The target is the double-stranded DNA deaminase immunity protein of Burkholderia cenocepacia.

Target sequence: MYADDFDGEIEIDEVDSLVEFLSRRPAFDANNFVLTFEESGFPQLNIFAKNDIAVVYYMDIGENFVSKGNSASGGTEKFYENKLGGEVDLSKDCVVSKEQMIEAAKQFFATKQRPEQLTWSEL

Starting minibinder sequence: NPFPLPEVTKGFIRDSLEMVRALSDDDADEFIQELHDNIPEGVDEAFVRLVVRSLRKLLAKRKARSQ

Predicted structure:
């Protein structure tokens, strides 16, 4: 599986390597991950991570989703696209835990399909 | 073009990939820049930015193979 973050692309062949990679926070206590099996980059999981929270995108031809959290409160949470910044304000309604993000990534690694362990909103 | 926004988003990756694959390297760079600069109102901006980054990476790999 191709896996990209703030520091570049690696190839991941084992679930333990995936879990270790997803723990990396190179800047702003944050990262942005791109997980895909395809050279085209799709389907992909695209993950904003900061501290112990995340927002997960599933992006493919004809189907696009963002994670749905359990919060009903309004407002935004700040995430980062790269190690120089690239600030993105995302709805708190999309925020999931780091643990939920890791389990979703493990399911994508195993199945190559949209993880069922998250609740999703269609884009 | 009819709205609702979900229909626009649904085809976005497919249409963008088809365009990049059909264009020269220079025209594909220009197309991707136009996507970045002209994000429609009511479309998830973060989604579009993530598509743009993926297309730039794809094009960079294509350029590297043709050297």
């Amino acid at each position: 599986m191709y896996a990209d973050d703030f520091d570049g692309e690696i190839e991941i062949d084992e679930v333990d390597s995936l879990v270790e990679f997803l723990s990396r926070r190179p800047a702003f206590d944050a990262n942005n991950f791109v997980l895909t099996f395809e050279e085209s980059g799709f389907p992909q999981l695209n993950i904003f991570a900061k501290n112990d929270i995340a927002v997960v995108y599933y992006m493919d031809i004809g189907e696009n989703f963002v994670s749905k959290g359990n919060s009903a409160s309004g407002g935004t949470e700040k995430f980062y696209e790269n190690k120089l910044g690239g600030e993105v304000d995302l709805s708190k309604d999309c925020v999931v835990s780091k643990e939920q993000m890791i389990e979703a990534a493990k399911q994508f690694f195993a199945t190559k399909q949209r993880p069922e362990q998250l609740t999703w909103s269609e884009l | 073009n009819p709205f609702p926004l979900p229909e626009v988003t649904k085809g976005f990756i497919r249409d963008s990939l088809e365009m990049v694959r059909a264009l020269s390297d220079d025209d594909a760079d220009e197309f991707i820049q136009e996507l970045h600069d002209n994000i429609p109102e009511g479309v998830d901006e973060a989604f579009v930015r993530l598509v743009v980054r993926s297309l730039r990476k794809l094009l960079a790999k294509r350029k590297a193979r043709s050297q």

All structures and binding outcomes here are computed predictions, not laboratory measurements.

## Design 1

Does changing the binder's Leu58 to Phe improve, impair or maintain binding?

It likely maintains binding, so the starting design remains the parent sequence. In helix 3, Leu58 only grazes target Glu39 and Ser40. The larger ring rests against Ser40, but binder Leu17 loses contact with target Phe42.

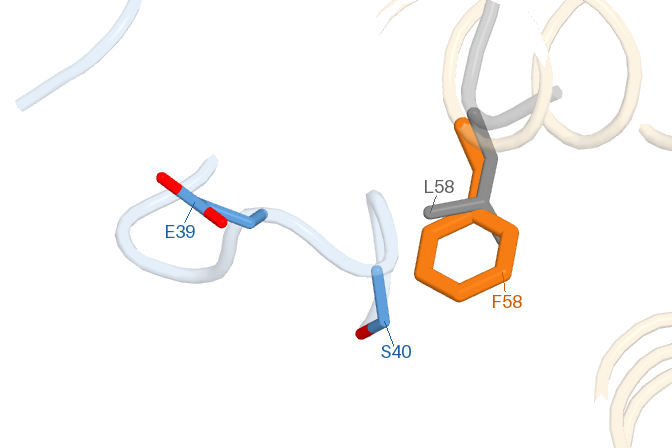
Leu58 to Phe beside target Glu39 and Ser40, with the old side chain gray, the new one orange and target residues blue. Dashes in these pictures mark polar contacts in a single prediction; the text follows the consensus of the predictions, so the two can differ.

## Design 2

Are Leu17 to Ile and Arg53 to Asn bad news for binding?

No, the prediction is neutral, and the parent sequence stays. In helix 1, Ile17 keeps leucine's contact with target Phe42 but loses Ile61. In helix 3, the shorter Asn53 gives up hydrogen bonds to target Asn32 and the Glu81 backbone. Salt bridges to target Glu9 and Glu39 also disappear, suggesting that these polar links are dispensable.

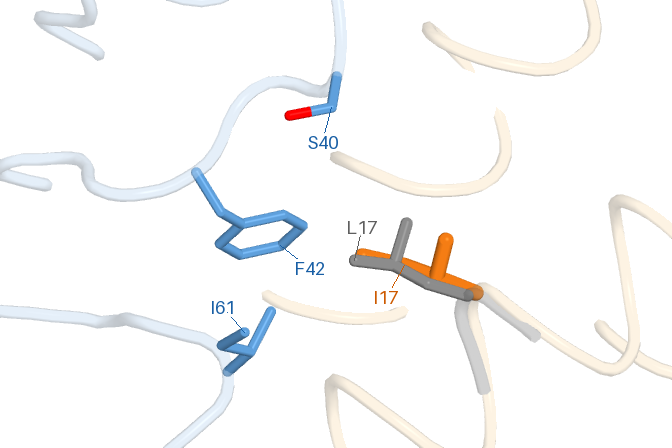
Leu17 to Ile near target Ser40, Phe42 and Ile61.

## Design 3

Is the combination of Leu17 to Phe, Ser54 to Trp and Lys57 to Arg a gain, a loss or neutral?

It is a predicted loss and is dropped. Phe17 touches target Phe42 but no longer Ile61, while Arg57 retains the salt bridges to target Asp4 and Glu9. In helix 3, Trp54 spreads over target Val34, Gly41, Phe42 and Gln44, sacrificing serine's hydrogen bond to Gln44. Binder Thr9 also loses its backbone hydrogen bond to target Asn64. Added bulk may shift the binder, though no replacement is tested alone.

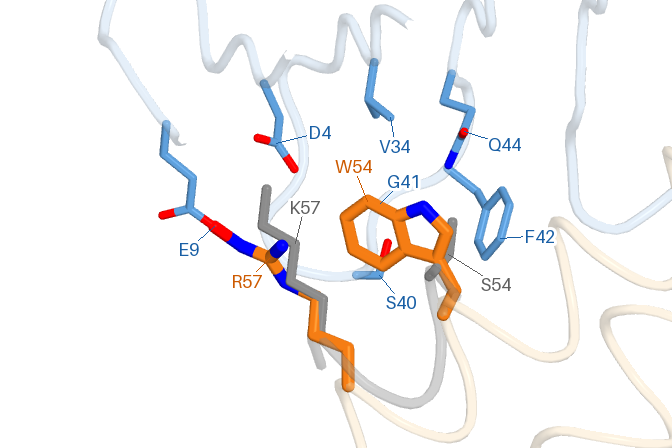
Ser54 to Trp and Lys57 to Arg, with target Asp4, Glu9, Val34, Phe42 and Gln44.

## Design 4

Is binding preserved, improved or reduced following Ile13 to Trp, Ala46 to Val and Arg53 to Asn?

Predicted binding is greatly reduced, and the parent sequence stands. Ile13, in helix 1, nestles against target Phe42, Met59, Asp60 and Ile61; tryptophan exchanges the last two for Gly41 and Gln44. Binder Thr9 loses target Asn64 and Leu123. Val46 adds hydrophobic contact, and Asn53 sheds the hydrogen bonds it shed in design 2. Crowding at position 13 is a plausible cause.

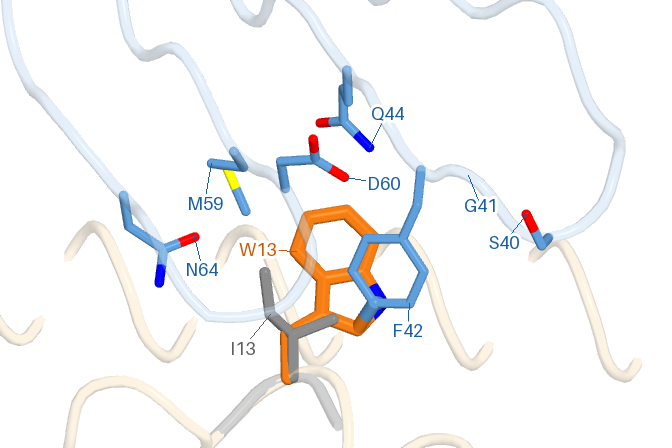
Ile13 to Trp among target Gly41, Phe42, Gln44, Met59 and Asp60.

## Design 5

Do Pro6 to Ile, Ile13 to Phe and Arg65 to Asn make an upgrade or a downgrade?

They make a large predicted downgrade and are discarded. Loop residue 6 loses a faint contact with target Leu123, and Asn65 loses the salt bridge to target Glu39. Phe13 keeps isoleucine's partners and adds target Asn64, but binder Thr9 again lets go of Asn64 and Leu123. A ring at position 13 may displace the neighboring loop, as might removing its proline.

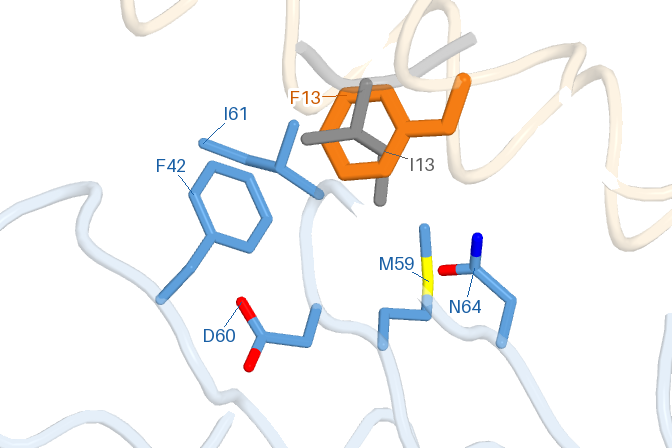
Ile13 to Phe with target Phe42, Met59, Asp60, Ile61 and Asn64.

## Design 6

Would you expect Ile13 to Val, Ala46 to Val and Leu58 to Phe to improve, impair or maintain binding?

They likely improve it slightly, and all three enter the parent sequence. Where Ala46 in helix 3 scarcely reaches the target, valine fits against its Phe48, Tyr57, Val88 and Leu90. Val13 keeps target Phe42, Asp60 and Ile61 but loses Met59, and Phe58 meets target Ser40. Filling the hydrophobic patch at position 46 may explain the gain, though that replacement is not isolated.

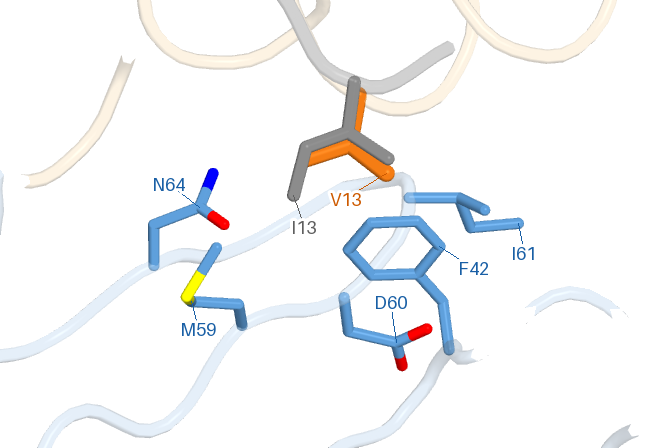
Ile13 to Val with target Phe42, Met59, Asp60 and Ile61.

## Design 7

Does binding suffer on changing Lys61 to His?

No, modelled binding is about the same, and the parent sequence keeps lysine. This helix 3 position trades a salt bridge with target Glu9 for a hydrogen bond, so a polar link may suffice.

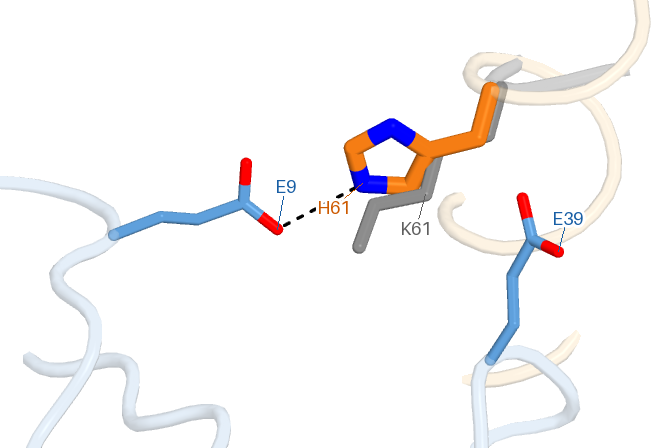
Lys61 to His near target Glu9 and Glu39.

## Design 8

Would you label Val13 to Met a gain, a loss or neutral?

It is predicted to be neutral, and valine stays. Flexible methionine keeps valine's partners and reaches target Met59, while binder Pro4 and Pro6 meet target Leu123. Binder Asp44 and Val46 lose their contacts with target Tyr57, perhaps offsetting those additions.

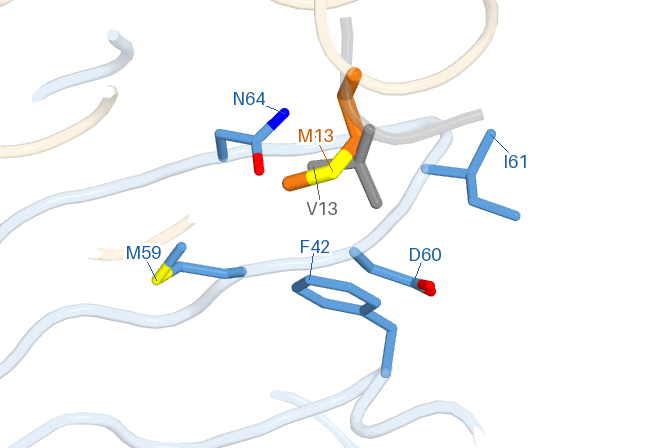
Val13 to Met among target Phe42, Met59, Asp60 and Ile61.

## Design 9

After Arg49 to Asn and Arg53 to Asn, is binding preserved, improved or reduced?

Computed binding is preserved, and neither replacement is kept. Both helix 3 arginines give up salt bridges to target Glu81, and position 53 also loses its hydrogen bond to target Asn32. Such charge pairs may contribute little because water competes for them.

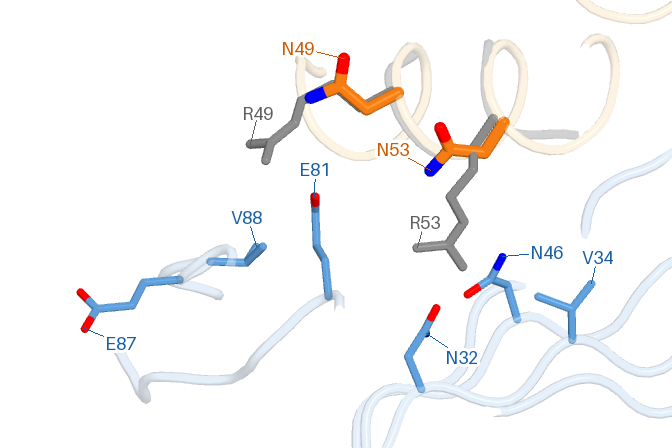
Arg49 to Asn and Arg53 to Asn near target Asn32, Asn46 and Glu81.

## Design 10

Is Arg49 to His with Arg65 to Asn an upgrade or a downgrade?

Neither; the predicted move is sideways, leaving the parent sequence unchanged. His49 lies against target Glu81, with a hydrogen bond replacing the salt bridge. Near the end of helix 3, Asn65 loses target Glu39, but binder Lys61 pairs with that glutamate and may compensate.

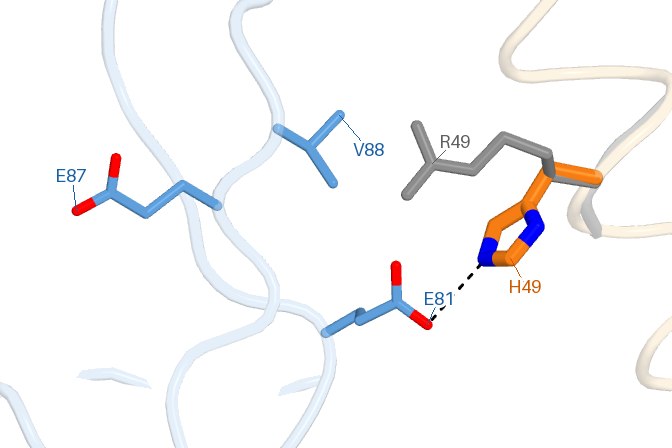
Arg49 to His beside target Glu81, Glu87 and Val88.

## Design 11

Do Val13 to Pro, Arg49 to Lys and Lys61 to Arg improve, impair or maintain binding?

They likely impair it severely and are set aside. Lys49 and Arg61 conserve the salt bridges to target Glu81 and Glu9. Pro13 retains target Phe42 but loses Asp60 and Ile61. Proline restricts the backbone and lacks an amide hydrogen, so distortion of helix 1 is a reasonable suspicion.

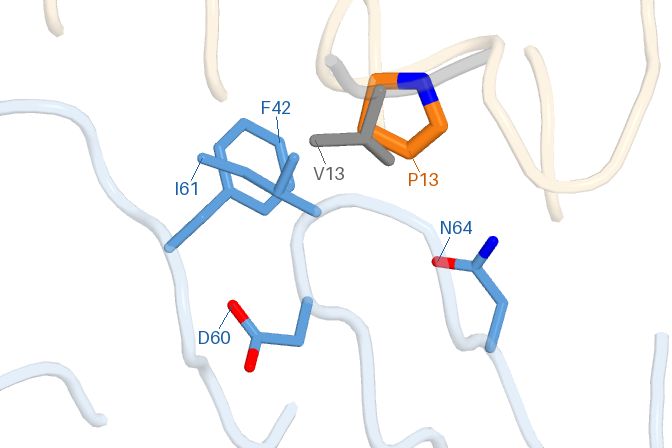
Val13 to Pro with target Phe42, Asp60, Ile61 and Asn64.

## Design 12

Is Glu18 to Ala bad news for binding?

No, it is good news: predicted binding rises, and Ala18 joins the parent sequence. Neither residue makes lasting contact with the target, and a new contact between binder Asp44 and target Tyr57 offers little explanation. Alanine may stabilize helix 1, or removing a negative charge may ease repulsion from this acidic target.

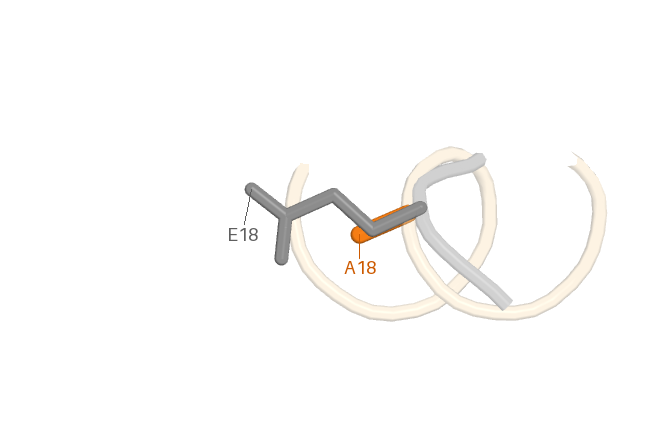
Glu18 to Ala, with no target residue close enough to draw.

## Design 13

Do Val13 to Ile, Gln33 to Glu and Phe58 to Leu amount to a gain, a loss or no change?

They give a computed loss and are not kept. Ile13 gains target Met59 but loses Ile61, Leu58 still touches target Ser40, and binder Asp44 parts from target Tyr57. Position 33, in helix 2, has no stable target contact either way. Its new negative charge could be unfavorable, but the three effects cannot be separated.

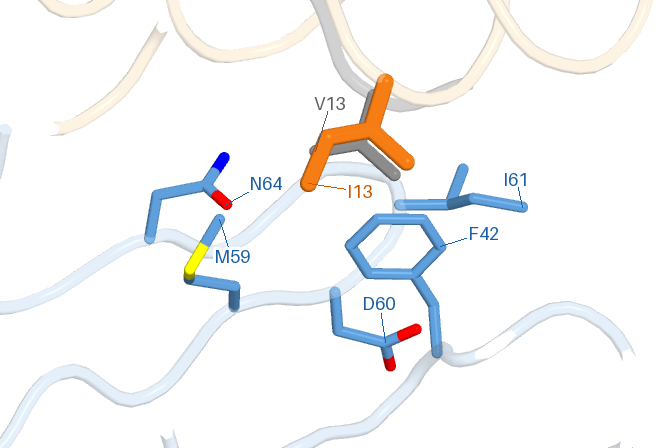
Val13 to Ile beside target Phe42, Met59, Asp60 and Ile61.

## Design 14

Is binding preserved, improved or reduced following Val13 to Arg and Lys57 to Asn?

Modelled binding is sharply reduced, so the parent sequence stays. Arg13 keeps valine's partners, adds target Met59 and forms hydrogen bonds to target Asn64 and the Asp60 backbone. In helix 3, Asn57 forfeits the salt bridges to target Asp4 and Glu9. The cost may come from placing a charge among hydrophobic groups, from losing those bridges, or from both.

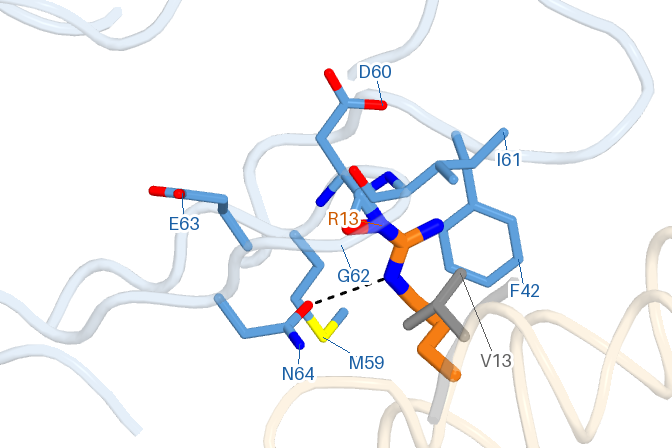
Val13 to Arg among target Phe42, Met59, Asp60, Ile61 and Asn64.

## Design 15

Is Lys10 to Ser with Val13 to Ile an upgrade or a downgrade?

Neither is predicted, and the parent sequence is retained. Loop residue 10 exchanges a salt bridge with target Glu122 for a backbone hydrogen bond to target Asn64, while Ile13 adds target Met59. Isoleucine seems acceptable here, which suggests that it is not the sole cause of the loss in design 13.

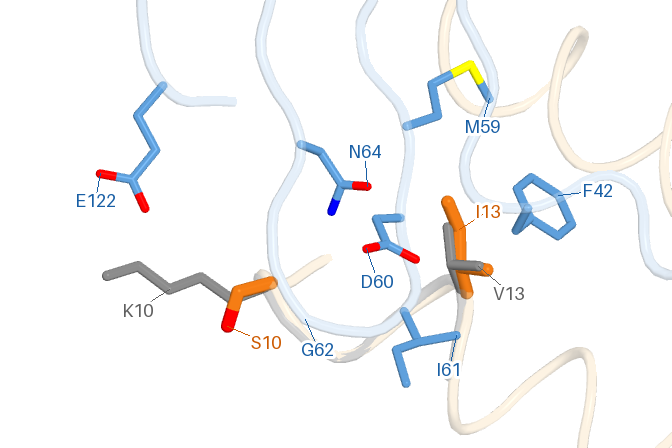
Lys10 to Ser and Val13 to Ile, with target Phe42, Met59, Asn64 and Glu122.

## Design 16

Does Ser54 to Thr improve, impair or maintain binding?

It likely maintains binding, and the parent sequence is unchanged. Threonine keeps serine's hydrogen bond to target Gln44 and its contact with Phe42. With an extra methyl group it also reaches target Gly41, to no clear benefit.

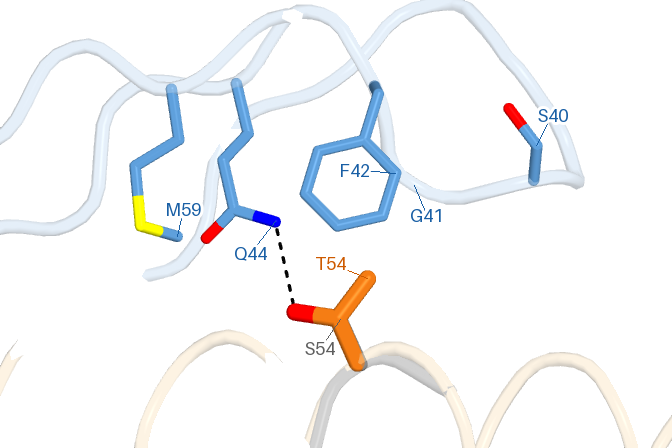
Ser54 to Thr beside target Gly41, Phe42 and Gln44.

## Design 17

Does Lys61 to Arg spell trouble for binding?

No, the predicted effect is neutral, and lysine stays. Arginine preserves the salt bridge to target Glu9 and adds a hydrogen bond to the target's Glu39 backbone, while binder Asp44 loses packing against target Tyr57 and Leu123. Position 61 seems to accept several side chains that can reach Glu9.

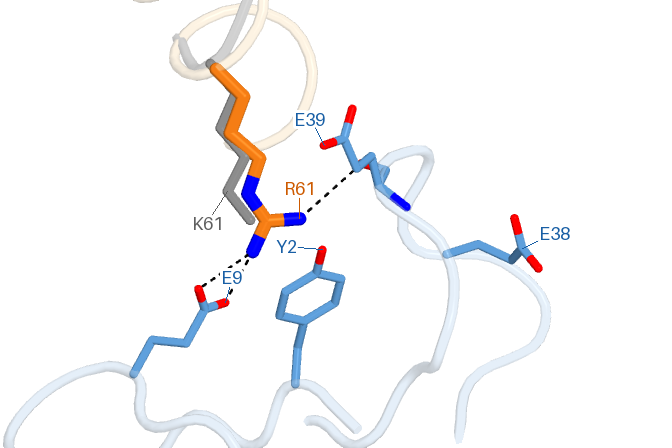
Lys61 to Arg near target Tyr2, Glu9, Glu38 and Glu39.

## Design 18

Would you call Pro2 to Arg with Ser54 to Thr a gain, a loss or neutral?

It is a slight predicted gain, and both replacements enter the parent sequence. Thr54 again adds target Gly41, while loop residue 2 has no persistent target contact before or after. Since Thr54 alone is neutral, Arg2 may help, by itself or in combination, perhaps through long-range attraction to the acidic target.

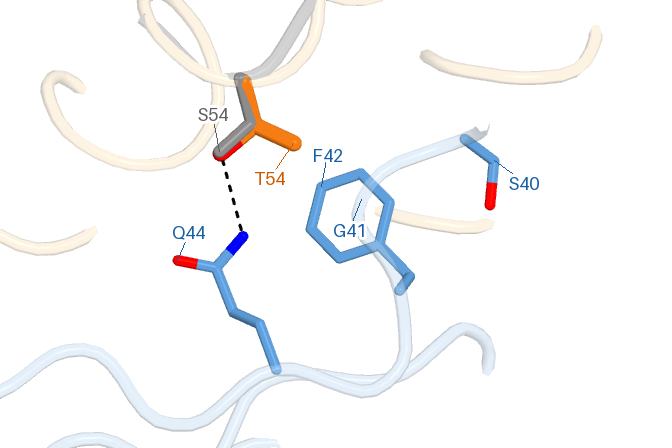
Ser54 to Thr with target Ser40, Gly41, Phe42 and Gln44.

## Design 19

Following Ala22 to Ser and Thr54 to Ser, is binding preserved, improved or reduced?

It is predicted to be preserved, and neither replacement is adopted. Position 22, in helix 1, engages no target residue in either form. Ser54 loses target Gly41 but keeps Phe42 and the hydrogen bond to Gln44, again suggesting that the methyl group matters little.

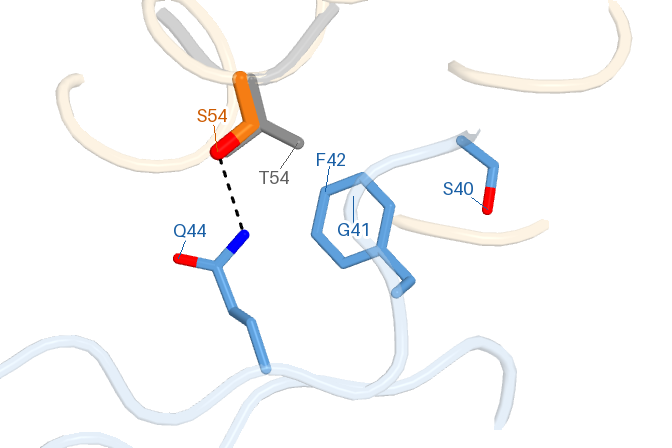
Thr54 to Ser with target Ser40, Gly41, Phe42 and Gln44.

## What the predictions favor

Design 18 is the best overall, with a confidently modelled interface and far better predicted binding than the start. It carries Pro2 to Arg, Ile13 to Val, Glu18 to Ala, Ala46 to Val, Ser54 to Thr and Leu58 to Phe.

Final sequence: NRFPLPEVTKGFVRDSLAMVRALSDDDADEFIQELHDNIPEGVDEVFVRLVVRTLRKFLAKRKARSQ

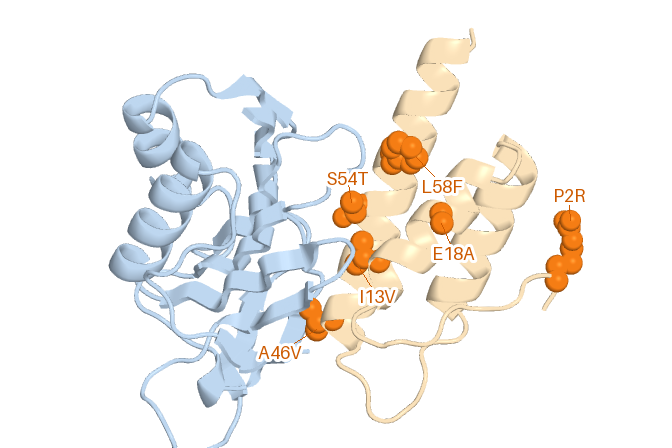
The final complex, with the target pale blue, the binder pale orange and side chains that differ from the start as orange spheres.

The predictions favor a hydrophobic center with side chains that fit. Binder position 13 suits valine, isoleucine or methionine against target Phe42 and Ile61. Binder Val46, Phe47 and Leu50 cover the patch around target Phe48, Tyr57 and Met59, although positions 47 and 50 are never varied. Position 54 suits serine or threonine, whose hydroxyl can bond to target Gln44.

Around this center, binder Arg49, Lys57, Lys61 and Arg65 pair with target acids. Positions 49, 53, 61 and 65 tolerate uncharged polar residues in some designs, whereas Lys57 is safer kept beside target Asp4 and Glu9. Away from the interface, less negative charge appears helpful. The predictions argue against aromatic residues, proline or arginine at position 13 and tryptophan at 54, though each appears only alongside other replacements.